# Nanobody variants against an HPr domain-containing protein

Target, an HPr domain-containing protein: MKRYPICLNSIDEVTAFVKAVSQYDCDMDLCKGSAVIDAKSFLGILTICPDNDLELIIHDNDHKEILDSLSSFLHDQKTA

Starting nanobody, numbered sequentially along the chain like the target: QVQLVESGGGSAQPGGSLRLSCAVSGSTSNIVLYGWFRQAPGKQRELVARILKINGQTNYADSVKGRFTISRDNGWNTVYLQSNSLKPEDSAVYYCNVITYYPEVFYRNSYWGQGTQVTVSS

Computed backbone of the complex, before any changes:
Amino acid sequence: MKRYPICLNSIDEVTAFVKAVSQYDCDMDLCKGSAVIDAKSFLGILTICPDNDLELIIHDNDHKEILDSLSSFLHDQKTA
Amino acid sequence: QVQLVESGGGSAQPGGSLRLSCAVSGSTSNIVLYGWFRQAPGKQRELVARILKINGQTNYADSVKGRFTISRDNGWNTVYLQSNSLKPEDSAVYYCNVITYYPEVFYRNSYWGQGTQVTVSS
């Protein structure tokens, strides 16, 4: 299962992220170490944010459209 | 609508303590996060402390960690900031803040108190 690095550092980012992932029916999780939270749960995400080391798991074989819609949240280790 | 009324500000000597209070009333069922912010002259408003309603988890700015404590009463009708070992750098207007969240419409709202002045003499 592929894991995608995610940064969520403000309430505005969390709000926008939840709205974006909730557009899709597939299951998605956010991971912080051993913690696994439903990516569609605003309240759950607040327990692990802010953080630069979150990972998104998308439980769908064909998820390129989902990744494209989430591109602003993806953290690829670039500075700035 | 959520209404926030701060109290407990005032003057302190360096090393002193103040306890700030924020009375929270109105439509409170959708509150997810309570916080204290501060703004010194010529600076941007900064987070001081926050507490999550769902589990009581707290977070603090590095500049106040170990000196300030956010807390609340059992009913979440009042949120406190116990401010110990005060420094002149802590002088600012302190604001109570709450965040509400409405999951059906993916909407969050932010409510602010009027602010209370804390002045630590140099």

All structures and binding outcomes here are predictions drawn from modelled interfaces, not measurements.

1. The first variant was L52S/I99V/Y101H/F106G. In the starting nanobody, Leu52 of CDR2 lay against the target's Leu46 and Thr47. In CDR3, Ile99 grazed target Ile11, Tyr101 rested on Phe42, and Phe106 covered Val18, Lys19 and Ser22. The changes were expected to lower affinity sharply, and the starting design remained the baseline. The variant could not be placed reliably on the target. All four side chains had become smaller, so lost nonpolar surface was a plausible cause, though no single change could be blamed.

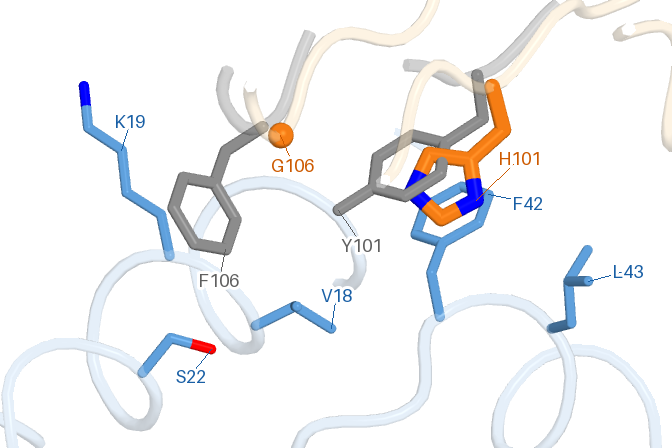
F106G and Y101H laid onto the starting pose near target Val18, Lys19, Ser22, Phe42 and Leu43, with old side chains gray, new ones orange and target residues blue. Throughout, dashed lines are the polar contacts of just the one model drawn; the text counts only contacts that most of the models share.

2. R108S changed a CDR3 arginine that lay across the target's Ile11 and Thr15 and formed a salt bridge with Asp12. The predicted interface became much stronger, and this variant became the baseline. Ser108 gave up the salt bridge but stayed against Thr15 and hydrogen-bonded to it. An exposed ion pair often yields little once desolvation and the ordering of a long side chain are paid for, and a compact hydroxyl probably fitted this helix face better.

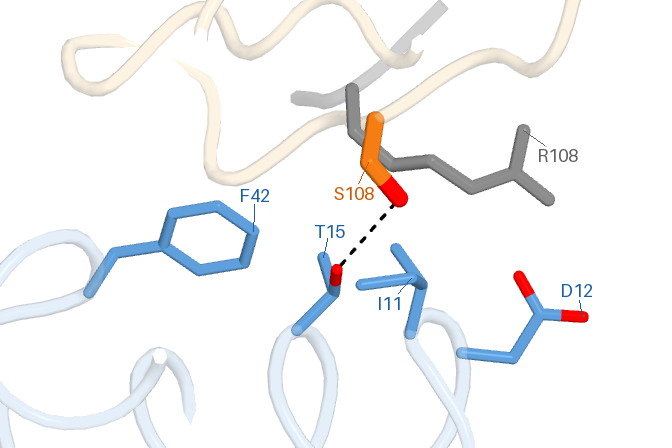
R108S with target Ile11, Asp12, Thr15 and Phe42.

3. Next came V32G/Q57N/I99V/F106V. Val32 of CDR1 touched the target's Leu43 and Leu46, while Gln57 of CDR2 lay on Thr47 and hydrogen-bonded to its backbone. Ile99 now sat against target Ile11, and Phe106 still covered Val18, Lys19 and Ser22. The variant lost a great deal of predicted affinity and was dropped. No dependable model of the complex emerged. As in the first variant, several contacting side chains had been shortened together, which probably left too little surface to hold the nanobody in place.

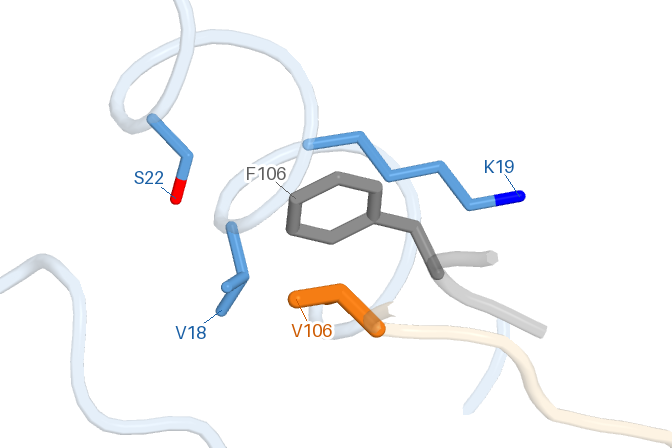
F106V with target Val18, Lys19 and Ser22.

4. In L33I/L52F/Y101W/S108N, the CDR1 residue being replaced, Leu33, only brushed the target's Ile11. Leu52 contacted target Leu46 and Thr47, Tyr101 contacted Phe42, and Ser108 bonded to Thr15. The computed interface was weaker than the baseline's, and the changes were not kept. Yet the new residues made plenty of contacts. Ile33 reached target Leu46, Phe52 kept both partners, and Trp101 added Thr15. Asn108 touched Ile11 and Phe42 and hydrogen-bonded to Asp12 and Thr15. Elsewhere, the nanobody's Val32 left Leu46 and its Gln57 no longer lay against Thr47, so the added bulk may have displaced neighbouring loops.

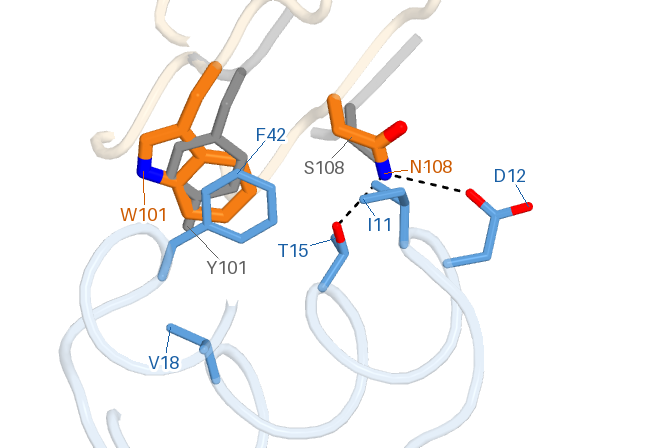
S108N and Y101W with target Ile11, Asp12, Thr15, Val18 and Phe42.

5. I54V removed one methyl group from a CDR2 residue that rested on the target's Leu43. The modelled complex was about equally stable, and the baseline stood. Val54 had no consistent contact with the target, which suggested that the isoleucine's contact had been worth little.

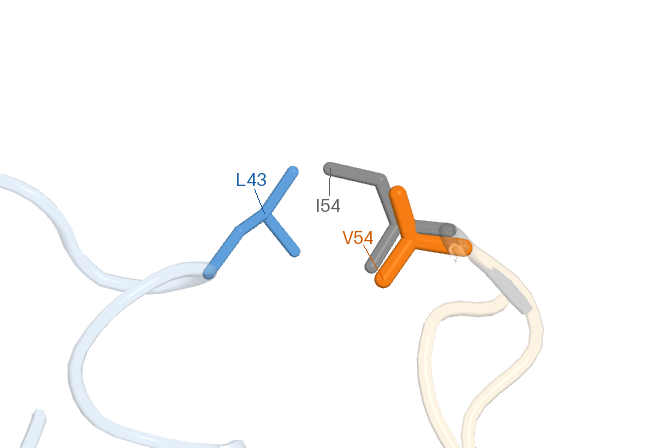
I54V with target Leu43.

6. Y101L replaced the CDR3 ring that lay on the target's Phe42. The change was expected to lower affinity and was not adopted. Leu101 still touched Phe42 and also reached target Leu43, but the nanobody's Ser108 no longer sat snugly against Thr15. A flat aromatic ring may have matched Phe42, and supported the rest of CDR3, better than a branched aliphatic group.

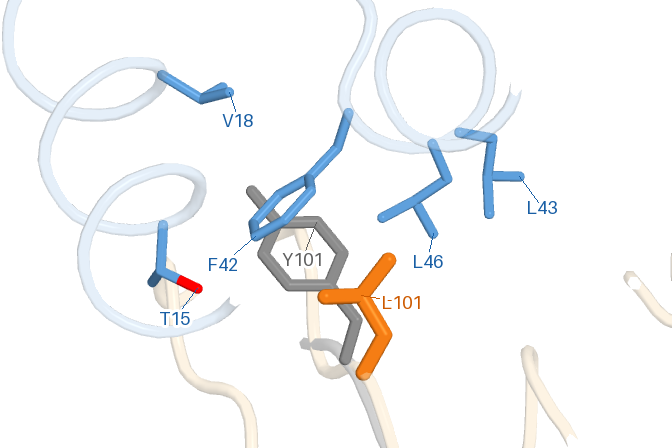
Y101L with target Thr15, Val18, Phe42, Leu43 and Leu46.

7. L33A/L52I/I54V/Q57A altered CDR1 and CDR2. Leu33 grazed the target's Ile11, Leu52 contacted Leu46 and Thr47, Ile54 contacted Leu43, and Gln57 lay on Thr47 with a hydrogen bond to its backbone. The predicted interface became stronger, and all four changes entered the baseline. Ile52 held target Leu46, while Ala33, Val54 and Ala57 only skimmed Leu46, Leu43 and Thr47, respectively. The nanobody's Val32 lost Leu46, but other contacts appeared: its framework Leu47 met target Pro50, and in CDR2 its Arg50 settled against Leu46 and its Asn59 against Thr47. Trimming side chains probably let this side of the nanobody seat more closely, although the variant did not show which change mattered.

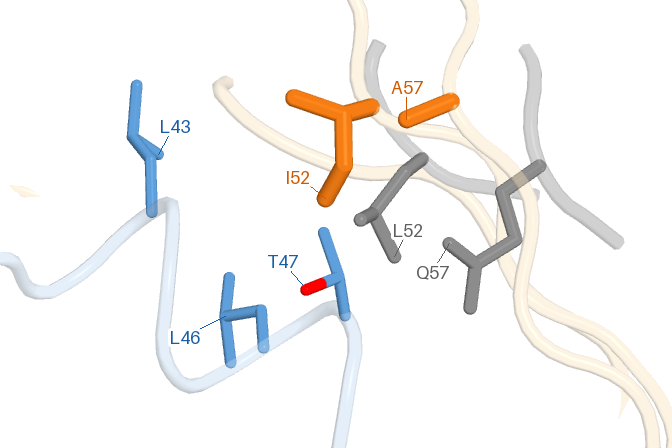
L52I and Q57A with target Leu43, Leu46 and Thr47.

8. Y107R changed a CDR3 tyrosine that made only glancing contact with the target's Thr15. The variant kept about the same predicted affinity, and the baseline stayed as it was. Arg107 grazed Thr15 in the same way. The position seemed too peripheral for the choice between a ring and a charge to matter.

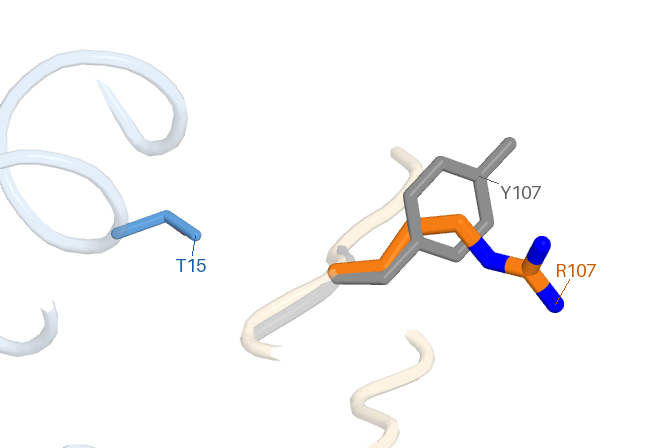
Y107R with target Thr15.

9. V32N/R50L/I99M/F106I involved all three CDRs. Val32 touched the target's Leu43, and Arg50 lay on Leu46 while hydrogen-bonding to the backbone of Leu46 and Cys49. Ile99 by now contacted target Ile11, Phe42 and Leu46, and Phe106 covered Val18, Lys19 and Ser22. The computed interface was far weaker than the baseline's, and the variant was discarded. The nanobody shifted on the target. Leu50 still touched Leu46 but could not make the hydrogen bonds, Asn32 hardly reached Leu43, and Met99 and Ile106 had no lasting contacts. The nanobody's Leu47, Asn59 and Ser108 also came off Pro50, Thr47 and Phe42, respectively. Losing polar anchoring and nonpolar fit together probably explained the size of the drop.

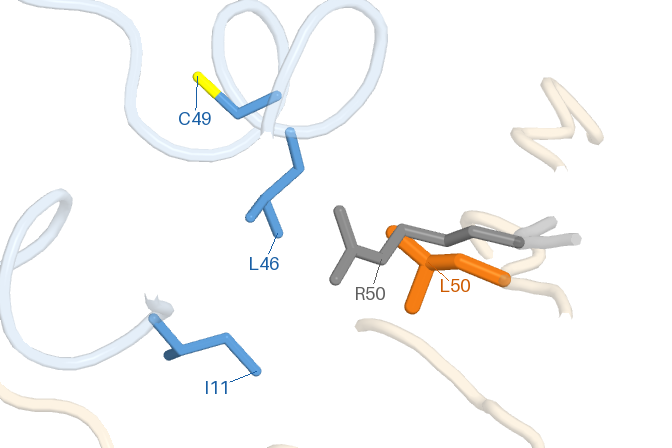
R50L with target Ile11, Leu46 and Cys49.

10. In A33L/I52L/A57L/Y107I, Ala33 had skimmed the target's Leu46 and Ile52 had rested on it, while Ala57 lightly touched Thr47 and Tyr107 lightly touched Thr15. The modelled complex was less stable, so the baseline was retained. Leu33 grazed target Ile11, Leu52 kept Leu46, Leu57 lay on Thr47, and Ile107 remained marginal. However, the nanobody's Leu47, Arg50 and Asn59 lost the close fit they had gained in variant 7. Restoring bulk around CDR1 and CDR2 seemed to hold that side away from the target.

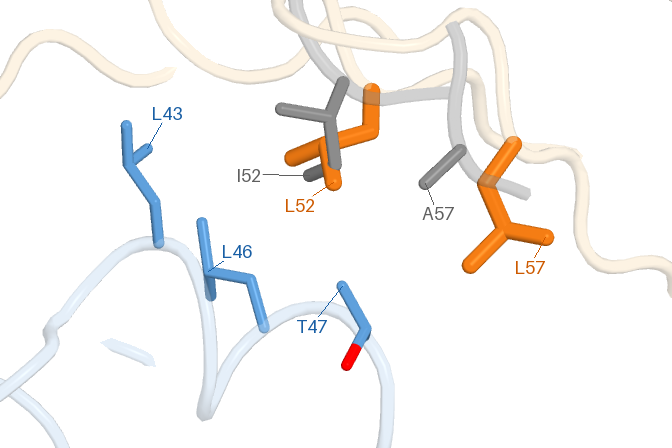
I52L and A57L with target Leu43, Leu46 and Thr47.

11. I52R put a long, charged side chain in place of the CDR2 isoleucine on the target's Leu46. It was expected to lower affinity greatly and was not kept. Arg52 hydrogen-bonded to the backbone of target Leu43 and lay against Thr47, but left Leu46. The nanobody's Asn59 also lost a hydrogen bond to the Cys49 backbone. The new polar contact apparently could not pay for these losses and for bringing a charge to a largely nonpolar patch.

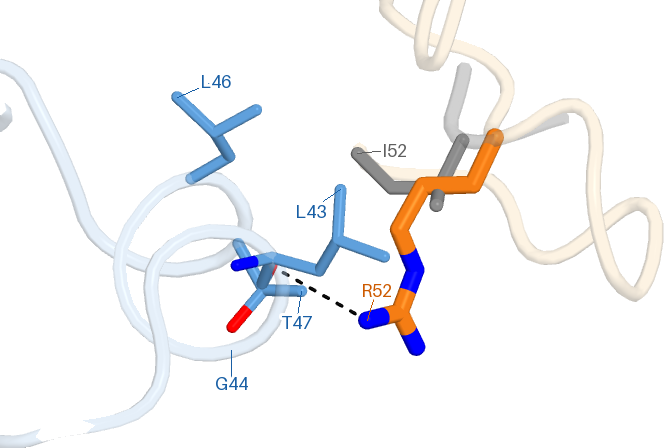
I52R with target Leu43, Gly44, Leu46 and Thr47.

12. V105T introduced a hydroxyl at a CDR3 position with no consistent target contact. The predicted interface was neither appreciably stronger nor weaker, and the baseline was unchanged. Thr105 also stayed clear of the target, so a swap between residues of similar shape probably had little to disturb.

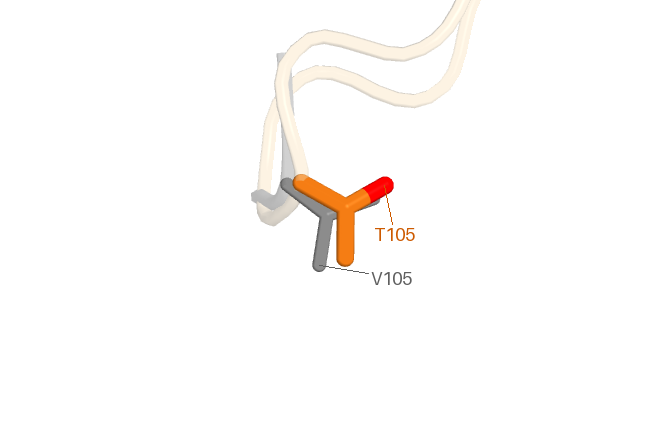
V105T, with no target residue close enough to be drawn.

13. S29D/A33L/V54A/S110T changed residues with little direct contact. Ser29 of CDR1 had no regular partner, while Ala33, Val54 and CDR3's Ser110 only brushed the target's Leu46, Leu43 and Ile11, respectively. The variant lost much of its predicted affinity and was set aside. Asp29 and Thr110 had no persistent contacts, and Leu33 and Ala54 remained marginal. Once more the nanobody's Leu47, Arg50 and Asn59 lost their fit against target Pro50, Leu46 and Thr47. A33L, the only change shared with variant 10, was the natural suspect.

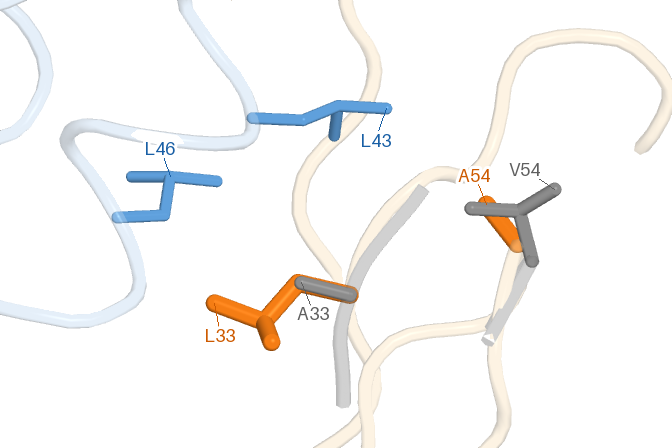
A33L and V54A with target Leu43 and Leu46.

14. I52R/I99F/Y101V/F106W replaced four hydrophobic contacts. Ile52 lay on the target's Leu46, Ile99 on Ile11, Phe42 and Leu46, Tyr101 on Phe42, and Phe106 on Val18, Lys19 and Ser22. The computed interface was far poorer than the baseline's, and none of the changes was carried forward. No trustworthy binding arrangement was found. I52R had been very costly alone, so the result said little about the individual CDR3 changes.

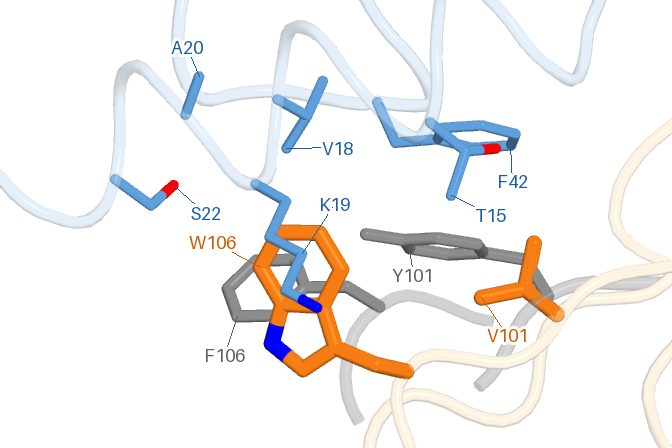
F106W and Y101V laid onto the baseline pose near target Thr15, Val18, Lys19, Ala20, Ser22 and Phe42.

15. T100E placed a negative charge in CDR3, at a threonine that did not regularly touch the target. The modelled complex was about as stable as before, and the baseline stood. Glu100 found no partner either. Although it lay between two contacting residues, its side chain presumably pointed away from the interface.

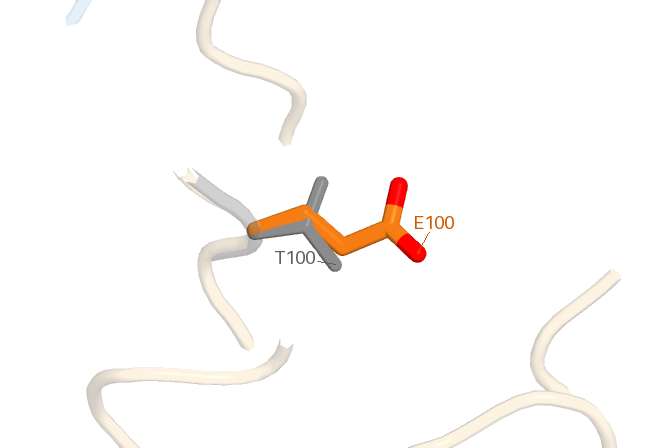
T100E, with no target residue close enough to be drawn.

16. A33L alone restored the original CDR1 leucine where alanine had skimmed the target's Leu46. The change was expected to lower affinity sharply, and Ala33 was kept. Leu33 itself still only grazed Leu46, but the nanobody's Arg50 and Ile52 no longer sat against that residue, and its Leu47 left target Pro50. The larger side chain probably acted as a wedge, keeping its neighbours from seating. This pointed to L33A as an important part of the gain in variant 7, and to its reversal as a likely cause of the losses in variants 10 and 13.

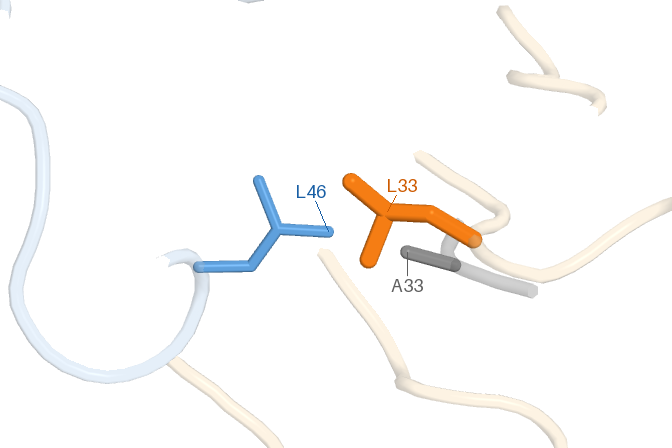
A33L with target Leu46.

17. V32F/R50W/A57T/S110M enlarged or reshaped four side chains. Val32 contacted the target's Leu43, and Arg50 lay on Leu46 and bonded to the backbone of Leu46 and Cys49. Ala57 and Ser110 grazed target Thr47 and Ile11, respectively. The predicted interface became much weaker, and the baseline was retained. The complex could not be modelled with confidence. Crowding and the loss of arginine's hydrogen bonding were both plausible causes, but the variant could not separate them.

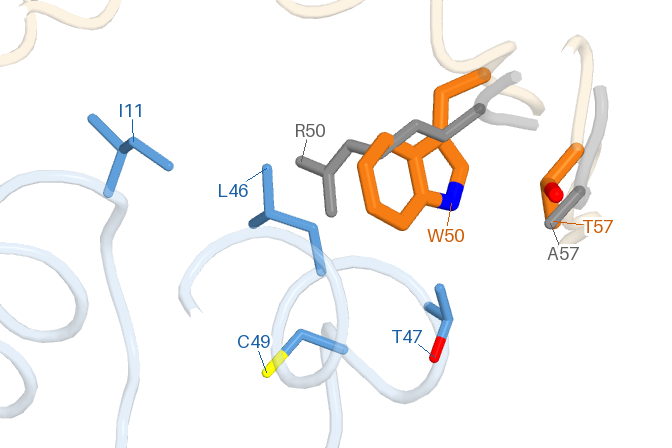
R50W and A57T with target Ile11, Leu46, Thr47 and Cys49.

The best design overall was variant 7, carrying L33A/L52I/I54V/Q57A/R108S. It was predicted to bind far better than the starting nanobody, and its interface was modelled with moderate confidence.

Final sequence: QVQLVESGGGSAQPGGSLRLSCAVSGSTSNIVAYGWFRQAPGKQRELVARIIKVNGATNYADSVKGRFTISRDNGWNTVYLQSNSLKPEDSAVYYCNVITYYPEVFYSNSYWGQGTQVTVSS

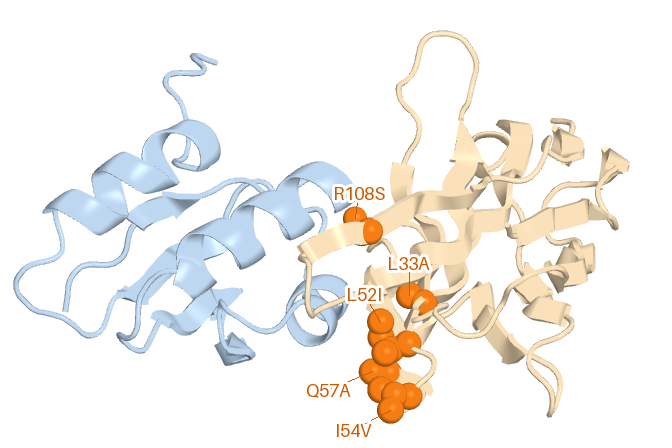
The whole final complex, with the target pale blue, the nanobody pale orange and the side chains that differ from the start as orange spheres.

The predictions favored a nanobody that fitted closely against the target's nonpolar helical surface around Phe42, Leu43 and Leu46. Nanobody position 52 suited an aliphatic residue such as isoleucine on Leu46, and position 101 preferred tyrosine to leucine on Phe42. Val32 covered target Leu43, Ile99 bridged Ile11, Phe42 and Leu46, and Phe106 covered Val18, Lys19 and Ser22. At the adjoining target loop, the nanobody's Arg50 and Asn59 hydrogen-bonded to backbone and its framework Leu47 met Pro50. Every variant that replaced Val32, Arg50, Ile99 or Phe106 fared much worse, so keeping them looked prudent, although none was changed alone.

The predictions also favored small residues at two nanobody positions: alanine at 33, which seemed to let its neighbours reach the target, and serine at 108, bonded to target Thr15. Positions 54, 100, 105 and 107 tolerated the single changes tried. The things to avoid were leucine at 33, arginine at 52, arginine at 108 despite its salt bridge, and replacing several central hydrophobic contacts at once. An added contact was no guarantee of better predicted binding when it came at the expense of the fit nearby.